The target is a sporulation protein from Candidatus Avoscillospira, possibly just one domain of it.

Target sequence: MNKARELLAEVAEKMELPADLAAGLPTMELCGFREFSMEPHGGLVEYDRARVSIESTLGRVTVLGEDLIIRRMNRQRITVAGQLRAVELAGDGHG

Starting nanobody, numbered sequentially rather than by an antibody scheme: DVQLVESGGGLVQPGGSLRLSCAASESISDILVMAWYRQGPGEQRELVAVILSDGFTSYADSVKGRFTISRDNAKNMVYLLMSNLRPEDTAVYYCNRDARPPWGQGTQVTVSS

Predicted starting complex, target first:
């Protein structure tokens, strides 16, 4: 655990930010070109066979591909399977 | 294949409520993701609400707080309770599993004063 995460948690507490906003950053995993996983997640925003968009504390994450399906999903983790082409990270416009 | 039939649409005034129903031809107990989508005039189909087999729900921002998705696995039914309807909610609403074709005929919801 690095000092940046500790500082972020401390700032969120002192600024009275919601606990969910100060939650840990999402971890994302790719298994070849076949699976994308993310934990935690903020829920689905788009879901079709070419495009799956998932909210996160960093903004919207969009998986692009073919024959996409959600293989596993619970409150903490989501796994998208199919022929993955791209993952777009729609964070702040600065980076 | 599971067949899904949507019903319950209609004409309603702004601020009104409707409950959509989705009847499945087979058990939905093992279907991980059931969802409602909608397609407005000249628009692409968009996700509205999702319910997982364990009861977790997720909503599009445009309907959060106004719509409630639920499922009754014993009756093989999925519902969408729509409250405080607005003209921009006018669309054909579709029930679907895992975003798979074929899509049903949908049920028309028209919100007009």
């Amino acid at each position: 655990m690095n000092k940046a995460r500790e500082l972020l948690a401390e700032v969120a507490e002192k600024m009275e930010l919601p606990a969910d906003l100060a939650a840990g950053l999402p971890t994302m995993e790719l298994c070849g070109f076949r699976e994308f996983s993310m934990e935690p997640h903020g829920g689905l925003v788009e879901y079709d066979r070419a495009r799956v968009s998932i909210e996160s504390t960093l903004g919207r994450v969009t998986v692009l591909g073919e024959d996409l399906i959600i293989r596993r999903m619970n409150r903490q983790r989501i796994t998208v399977a199919g022929q993955l082409r791209a993952v777009e990270l729609a964070g702040d416009g600065h980076g | 294949d599971v067949q899904l039939v949507e019903s319950g649409g209609g004409l309603v005034q702004p601020g009104g409520s409707l409950r959509l129903s989705c009847a499945a031809s087979e058990s939905i107990s093992d279907i991980l993701v059931m969802a409602w989508y909608r397609q407005g005039p000249g628009e692409q189909r968009e996700l509205v609400a999702v319910i997982l087999s364990d009861g977790f729900t997720s909503y599009a921002d445009s309907v959060k707080g106004r719509f409630t998705i639920s499922r009754d696995n014993a009756k093989n039914m999925v519902y969408l309770l729509m409250s405080n309807l607005r003209p921009e909610d006018t669309a054909v609403y579709y029930c679907n599993r895992d975003a798979r074709p074929p899509w049903g005929q949908g049920t028309q919801v028209t919100v007009s004063s």

The structures and binding changes described here are all computed predictions, and none has been measured.

The first variant, V50→T in the binder's CDR2, comes out about level with the starting design in the prediction. Threonine has nearly the shape of valine and rests against the target's L44 just as valine does, with no new hydrogen bond from its hydroxyl. Binder F56 loses its contact with target M73, at no evident cost. The starting sequence remains the working design.

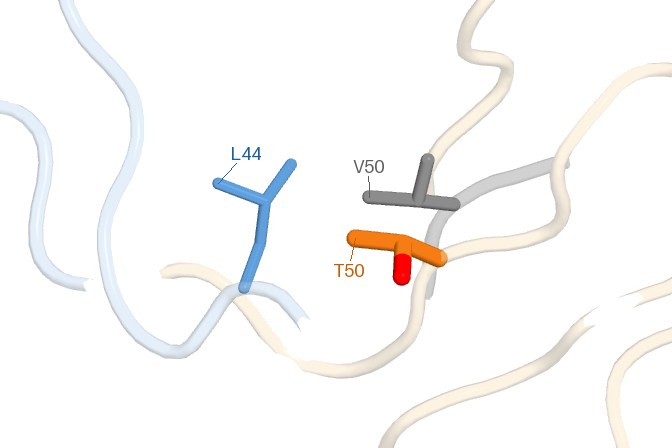
V50→T beside target L44, with the old side chain in gray, the new one in orange and the target in blue. In every panel, a dashed line is a polar contact in that particular model; only those that persist from model to model count as bonds in the text.

With S58→N, also in CDR2, computed binding goes up. Serine makes a hydrogen bond to the backbone of target L44. Asparagine keeps that bond and is large enough to lie against the target's L44 and M73 as well, which probably explains the gain. Binder R100 also picks up a contact with target R49. N58 joins the working design.

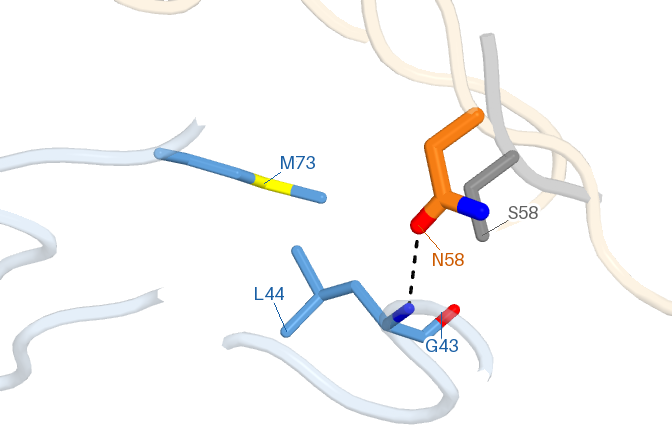
S58→N with target G43, L44 and M73.

At the same position, N58→D is expected to hurt. Aspartate still bonds to the target's L44 backbone, but the packing against L44 and M73 disappears. The two side chains are almost the same size, so a likely cause is the charge, which is costly to strip of water beside nonpolar groups. N58 stays.

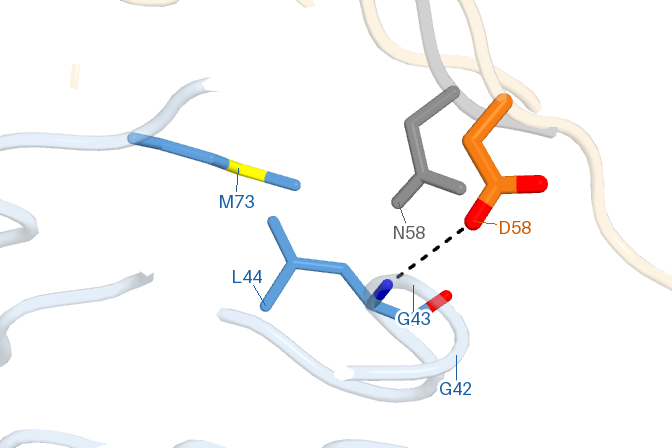
N58→D with target G42, G43, L44 and M73.

The CDR3 replacement A99→L falls far behind in the prediction. Alanine sits against the target's Y47 and D48, whereas the leucine variant cannot be placed on the target with confidence. That leaves no new contacts to inspect, but a space that suits a methyl group may simply be too tight for a branched chain. Alanine is kept.

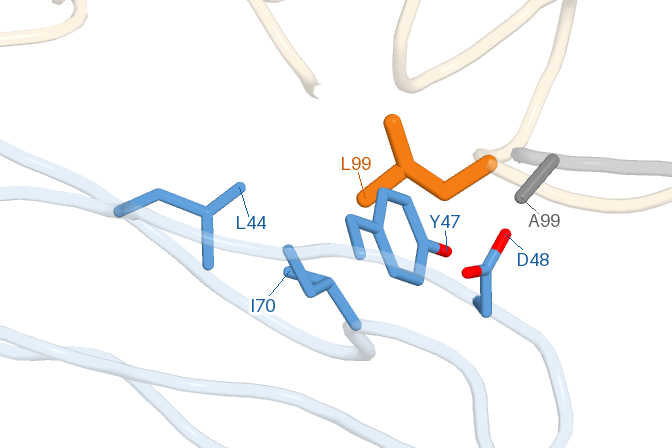
A99→L, laid onto the earlier design's pose, with target L44, Y47, D48 and I70.

Pairing L32→P in CDR1 with N58→Y in CDR2 gives a variant that is far inferior by the score. In the working design, L32 leans on target R71 and N58 engages target L44 and M73. The variant has no reliable bound model. Proline could distort CDR1, and tyrosine could be too bulky for the space asparagine fills, but the blame cannot be divided. Neither replacement is carried forward.

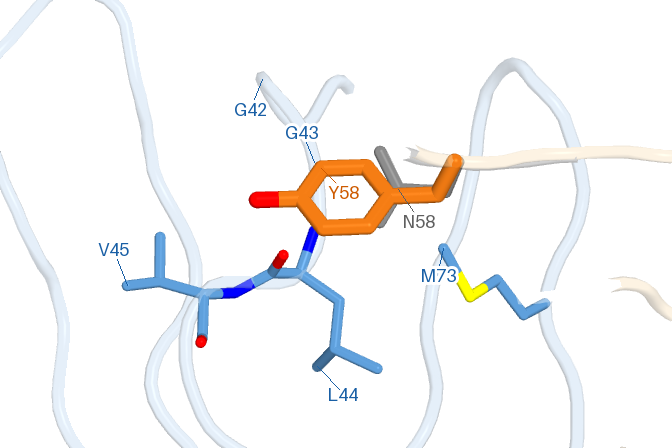
N58→Y, laid onto the earlier design's pose, with target G42, G43, L44, V45 and M73.

R100→Q in CDR3 leaves computed binding essentially unchanged. The binder's arginine lies against target R49, putting like charges close together. Glutamine removes that repulsion and forms a hydrogen bond with R49, while binder L32 gains a contact with target I70. This looks like better chemistry, and the contacts do not explain why it brings no gain. The working design keeps R100.

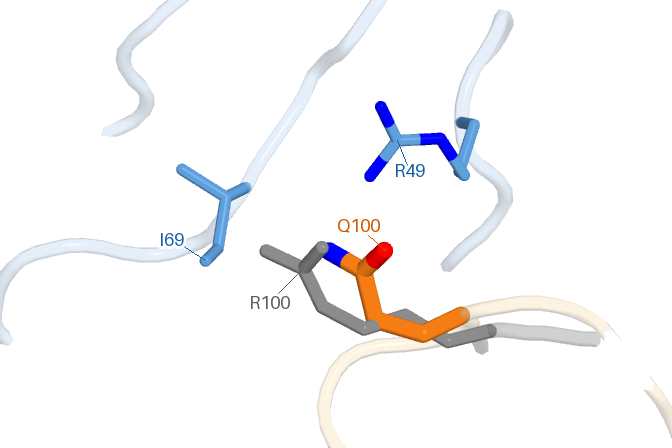
R100→Q with target R49 and I69.

Computed binding drops sharply with D98→S, another CDR3 replacement. The aspartate's only contact is with the nonpolar side chain of target I69, yet with serine no dependable pose emerges. Such a modest contact hardly accounts for the loss, so aspartate may also help to shape the binder's own loop. It stays in place.

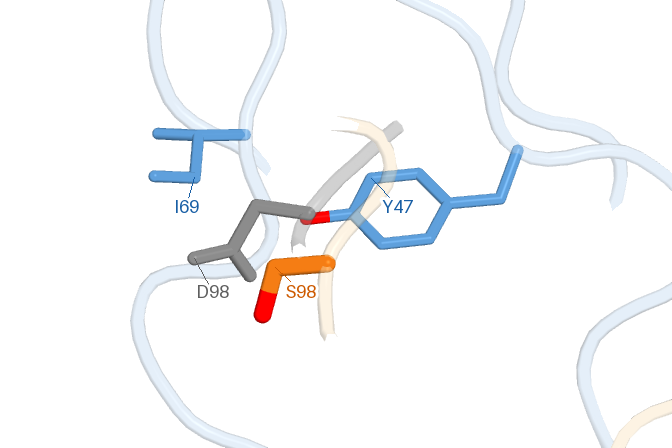
D98→S with target Y47 and I69.

D98→N comes out behind in the prediction, though by less than serine. Asparagine preserves both the outline of aspartate and its contact with target I69. The contacts therefore give no reason for the decline, which may reflect the missing charge or a different hydrogen-bonding preference within the loop. The variant is set aside.

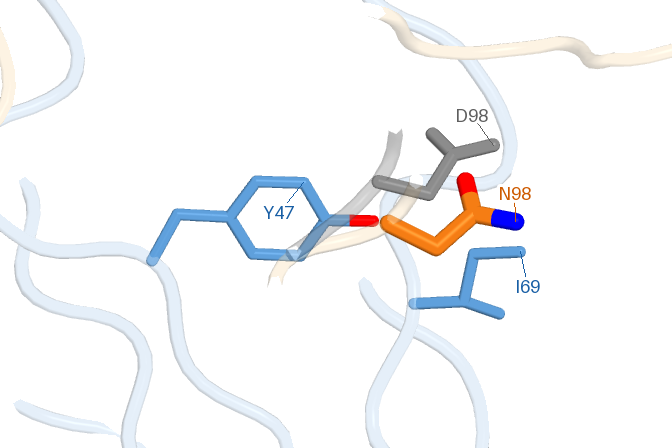
D98→N with target Y47 and I69.

Back at binder position 99, A99→F is expected to hurt badly. An aromatic ring might seem a natural partner for target Y47, but alanine's fit against Y47 and D48 gives way to a complex that cannot be modelled confidently. Together with the leucine result, this suggests there is little spare room here, and A99 is retained.

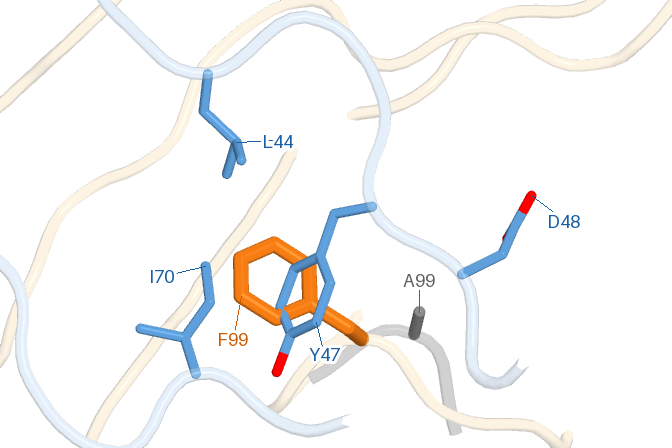
A99→F, laid onto the earlier design's pose, with target L44, Y47, D48 and I70.

L32→V in CDR1 makes no real difference to the score. Leucine rests on target R71, while the shorter valine only grazes I70 and R71, and binder R100 no longer packs against target R49. The interface seems able to tolerate a lighter touch at this position, but nothing is gained, so the working design is unchanged.

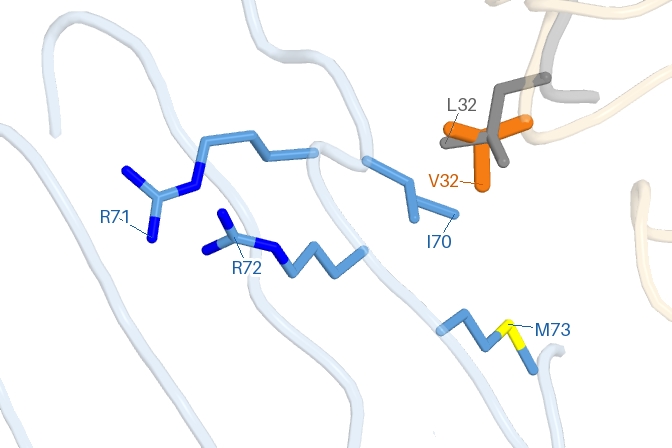
L32→V with target I70, R71, R72 and M73.

The variant D98→L ends up far behind in the prediction. If the binder's aspartate served only to cover target I69, a hydrophobic residue of similar size ought to do well. Instead, the leucine variant finds no convincing position on the target. This adds to the impression that residue 98 does more than supply packing, and D98 remains.

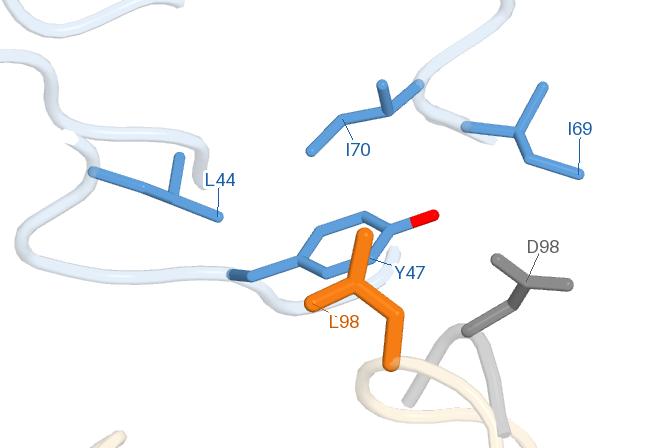
D98→L, laid onto the earlier design's pose, with target L44, Y47, I69 and I70.

L32→I is superior by the score. Both side chains lie against target R71, whose long aliphatic stem offers a surface for nonpolar packing, so the contacts alone do not explain the improvement. Isoleucine may combine valine's branching near the backbone with more reach, giving a closer fit. I32 enters the working design alongside N58.

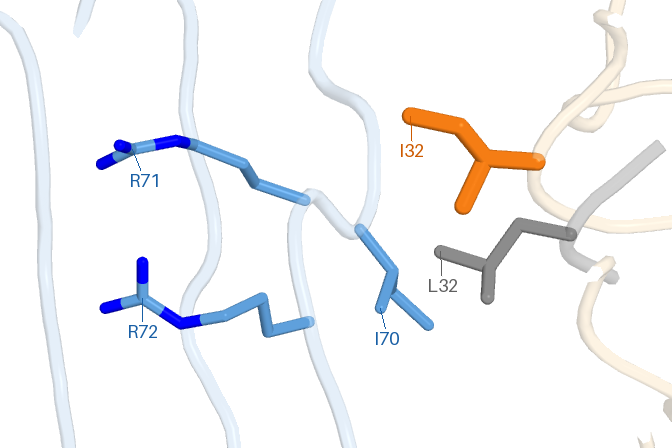
L32→I with target I70, R71 and R72.

Next door in CDR1, V33→I sends computed binding steeply down. Isoleucine touches the same target residues as valine, Y47 and I70, but contacts vanish elsewhere: binder I32 with target R71, binder V50 with target L44, and binder F56 with target N74. In this setting, the extra carbon may shift the binder enough to loosen its neighbours. The working design holds on to V33.

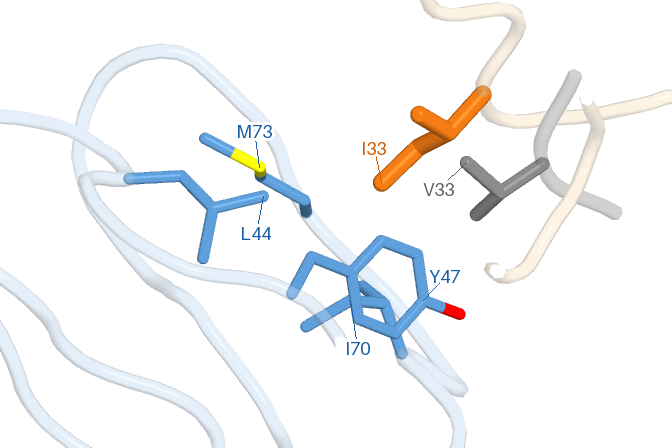
V33→I with target L44, Y47, I70 and M73.

A99→K is far inferior by the score. Lysine does touch target D48, but it forms no salt bridge with it and gives up alanine's contact with target Y47. Binder D98 also comes away from target I69. As with leucine and phenylalanine, size is the likely problem, and a nearby opposite charge does not make up for it. Position 99 stays alanine.

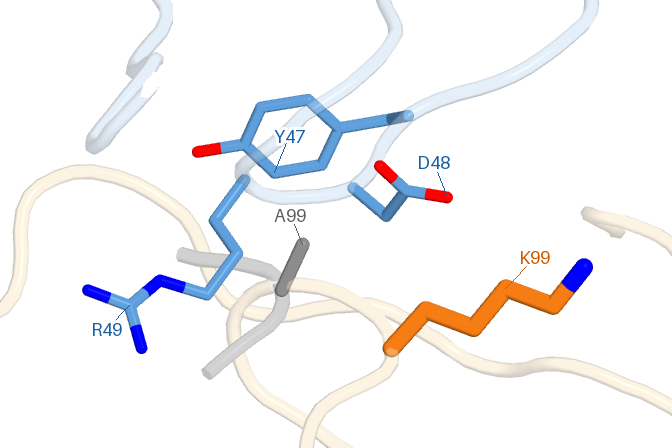
A99→K with target Y47, D48 and R49.

Combining I32→Q in CDR1 with L52→M in CDR2 comes out ahead in the prediction. Glutamine maintains the packing on target R71 and adds a hydrogen bond to that residue's backbone. Leucine at position 52 touches only target M73, whereas the longer, more flexible methionine spreads across I70, R72 and M73. Both replacements strengthen the modelled contact with the same target strand, but neither is tested alone, so the credit belongs to the pair. Both go into the working design.

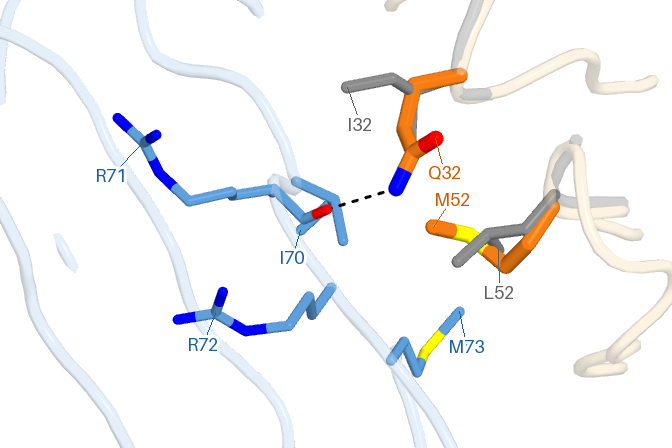
L52→M and I32→Q with target I70, R71, R72 and M73.

The CDR2 replacement F56→R is expected to hurt a great deal. Phenylalanine lies across the target's M73, N74 and R75, and with arginine the prediction settles on no trustworthy arrangement. The variant trades a flat hydrophobic ring for a positive charge near target R72 and R75, so lost packing and repulsion are both plausible causes. F56 is kept.

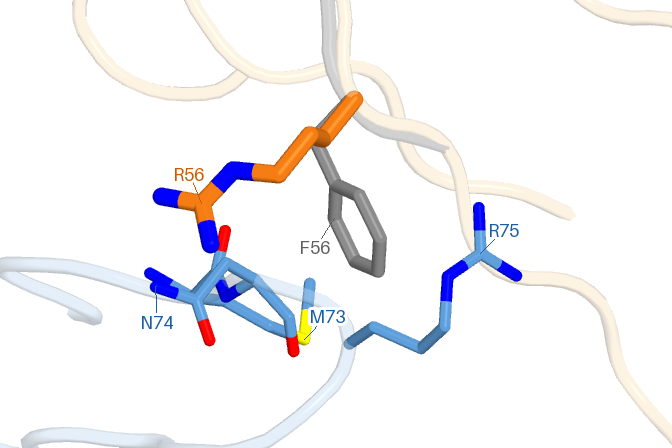
F56→R, laid onto the earlier design's pose, with target M73, N74 and R75.

With V33→I in CDR1 and D98→Q in CDR3 together, computed binding holds roughly steady. Isoleucine again meets target Y47 and I70, as valine does. By now D98 only brushes the target's Y47, L68 and I69, while Q98 packs against I69 and makes a hydrogen bond to Y47 involving the backbone. Binder R100 also gains a contact with target D67 and a hydrogen bond to its backbone.

Given how V33→I fares alone, glutamine may be offsetting its cost. However, the working design has since acquired Q32 and M52, which could also make isoleucine easier to accommodate. With no net gain, the pair is not adopted.

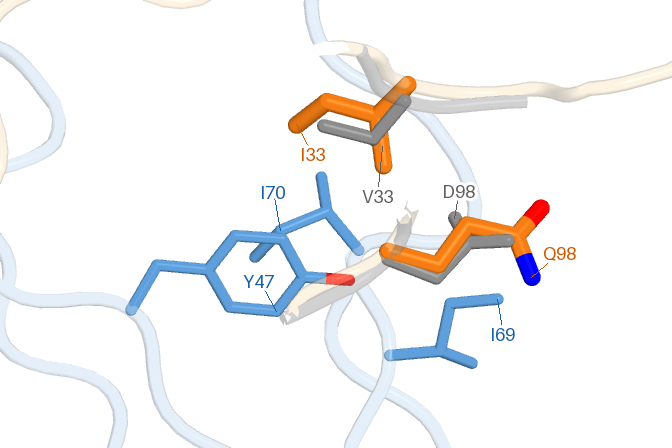
D98→Q and V33→I with target Y47, I69 and I70.

The best design overall carries L32→Q, L52→M and S58→N. It comes out far ahead of the starting nanobody in the prediction, although its modelled interface is only moderately confident.

Final sequence: DVQLVESGGGLVQPGGSLRLSCAASESISDIQVMAWYRQGPGEQRELVAVIMSDGFTNYADSVKGRFTISRDNAKNMVYLLMSNLRPEDTAVYYCNRDARPPWGQGTQVTVSS

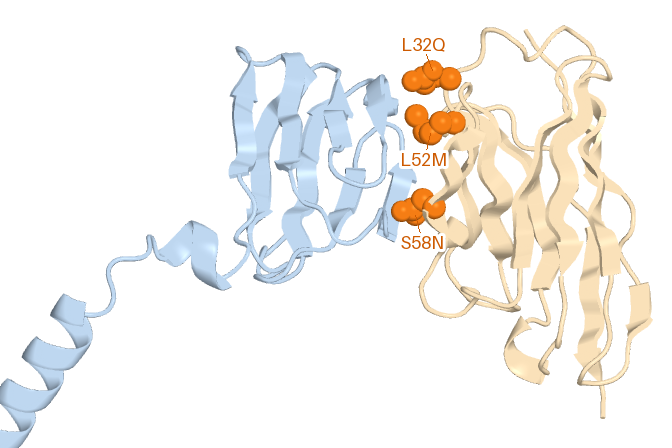
The final complex, with the target in pale blue, the binder in pale orange and the side chains that differ from the start as orange spheres.

The predictions favor a binder that covers two stretches of this target, L44 to D48 and I69 to R75, with close packing and hydrogen bonds to exposed backbone. At binder position 58 they favor a neutral amide that bonds to the target's L44 backbone and lies against M73. They also favor glutamine at 32, bonding to the target's R71 backbone, paired with a flexible methionine at 52, although isoleucine at 32 is expected to help too. Position 56 suits an aromatic ring over target M73 to R75. In the framework, binder Y37 bonds to the backbone of target Y47 and binder L47 rests on target L44 and V45, but neither is varied here.

Near target Y47, the predictions favor small side chains: alanine at binder position 99 and valine at 33. Aspartate is the safest choice at 98, where serine, asparagine and leucine all lower computed binding and glutamine is seen only in a pair. Positions 50 and 100 tolerate the neutral polar replacements tried, without benefit. The things to avoid are bulk at 99, enlarging 33 on its own, a negative charge at 58, arginine at 56, and proline at 32 combined with tyrosine at 58.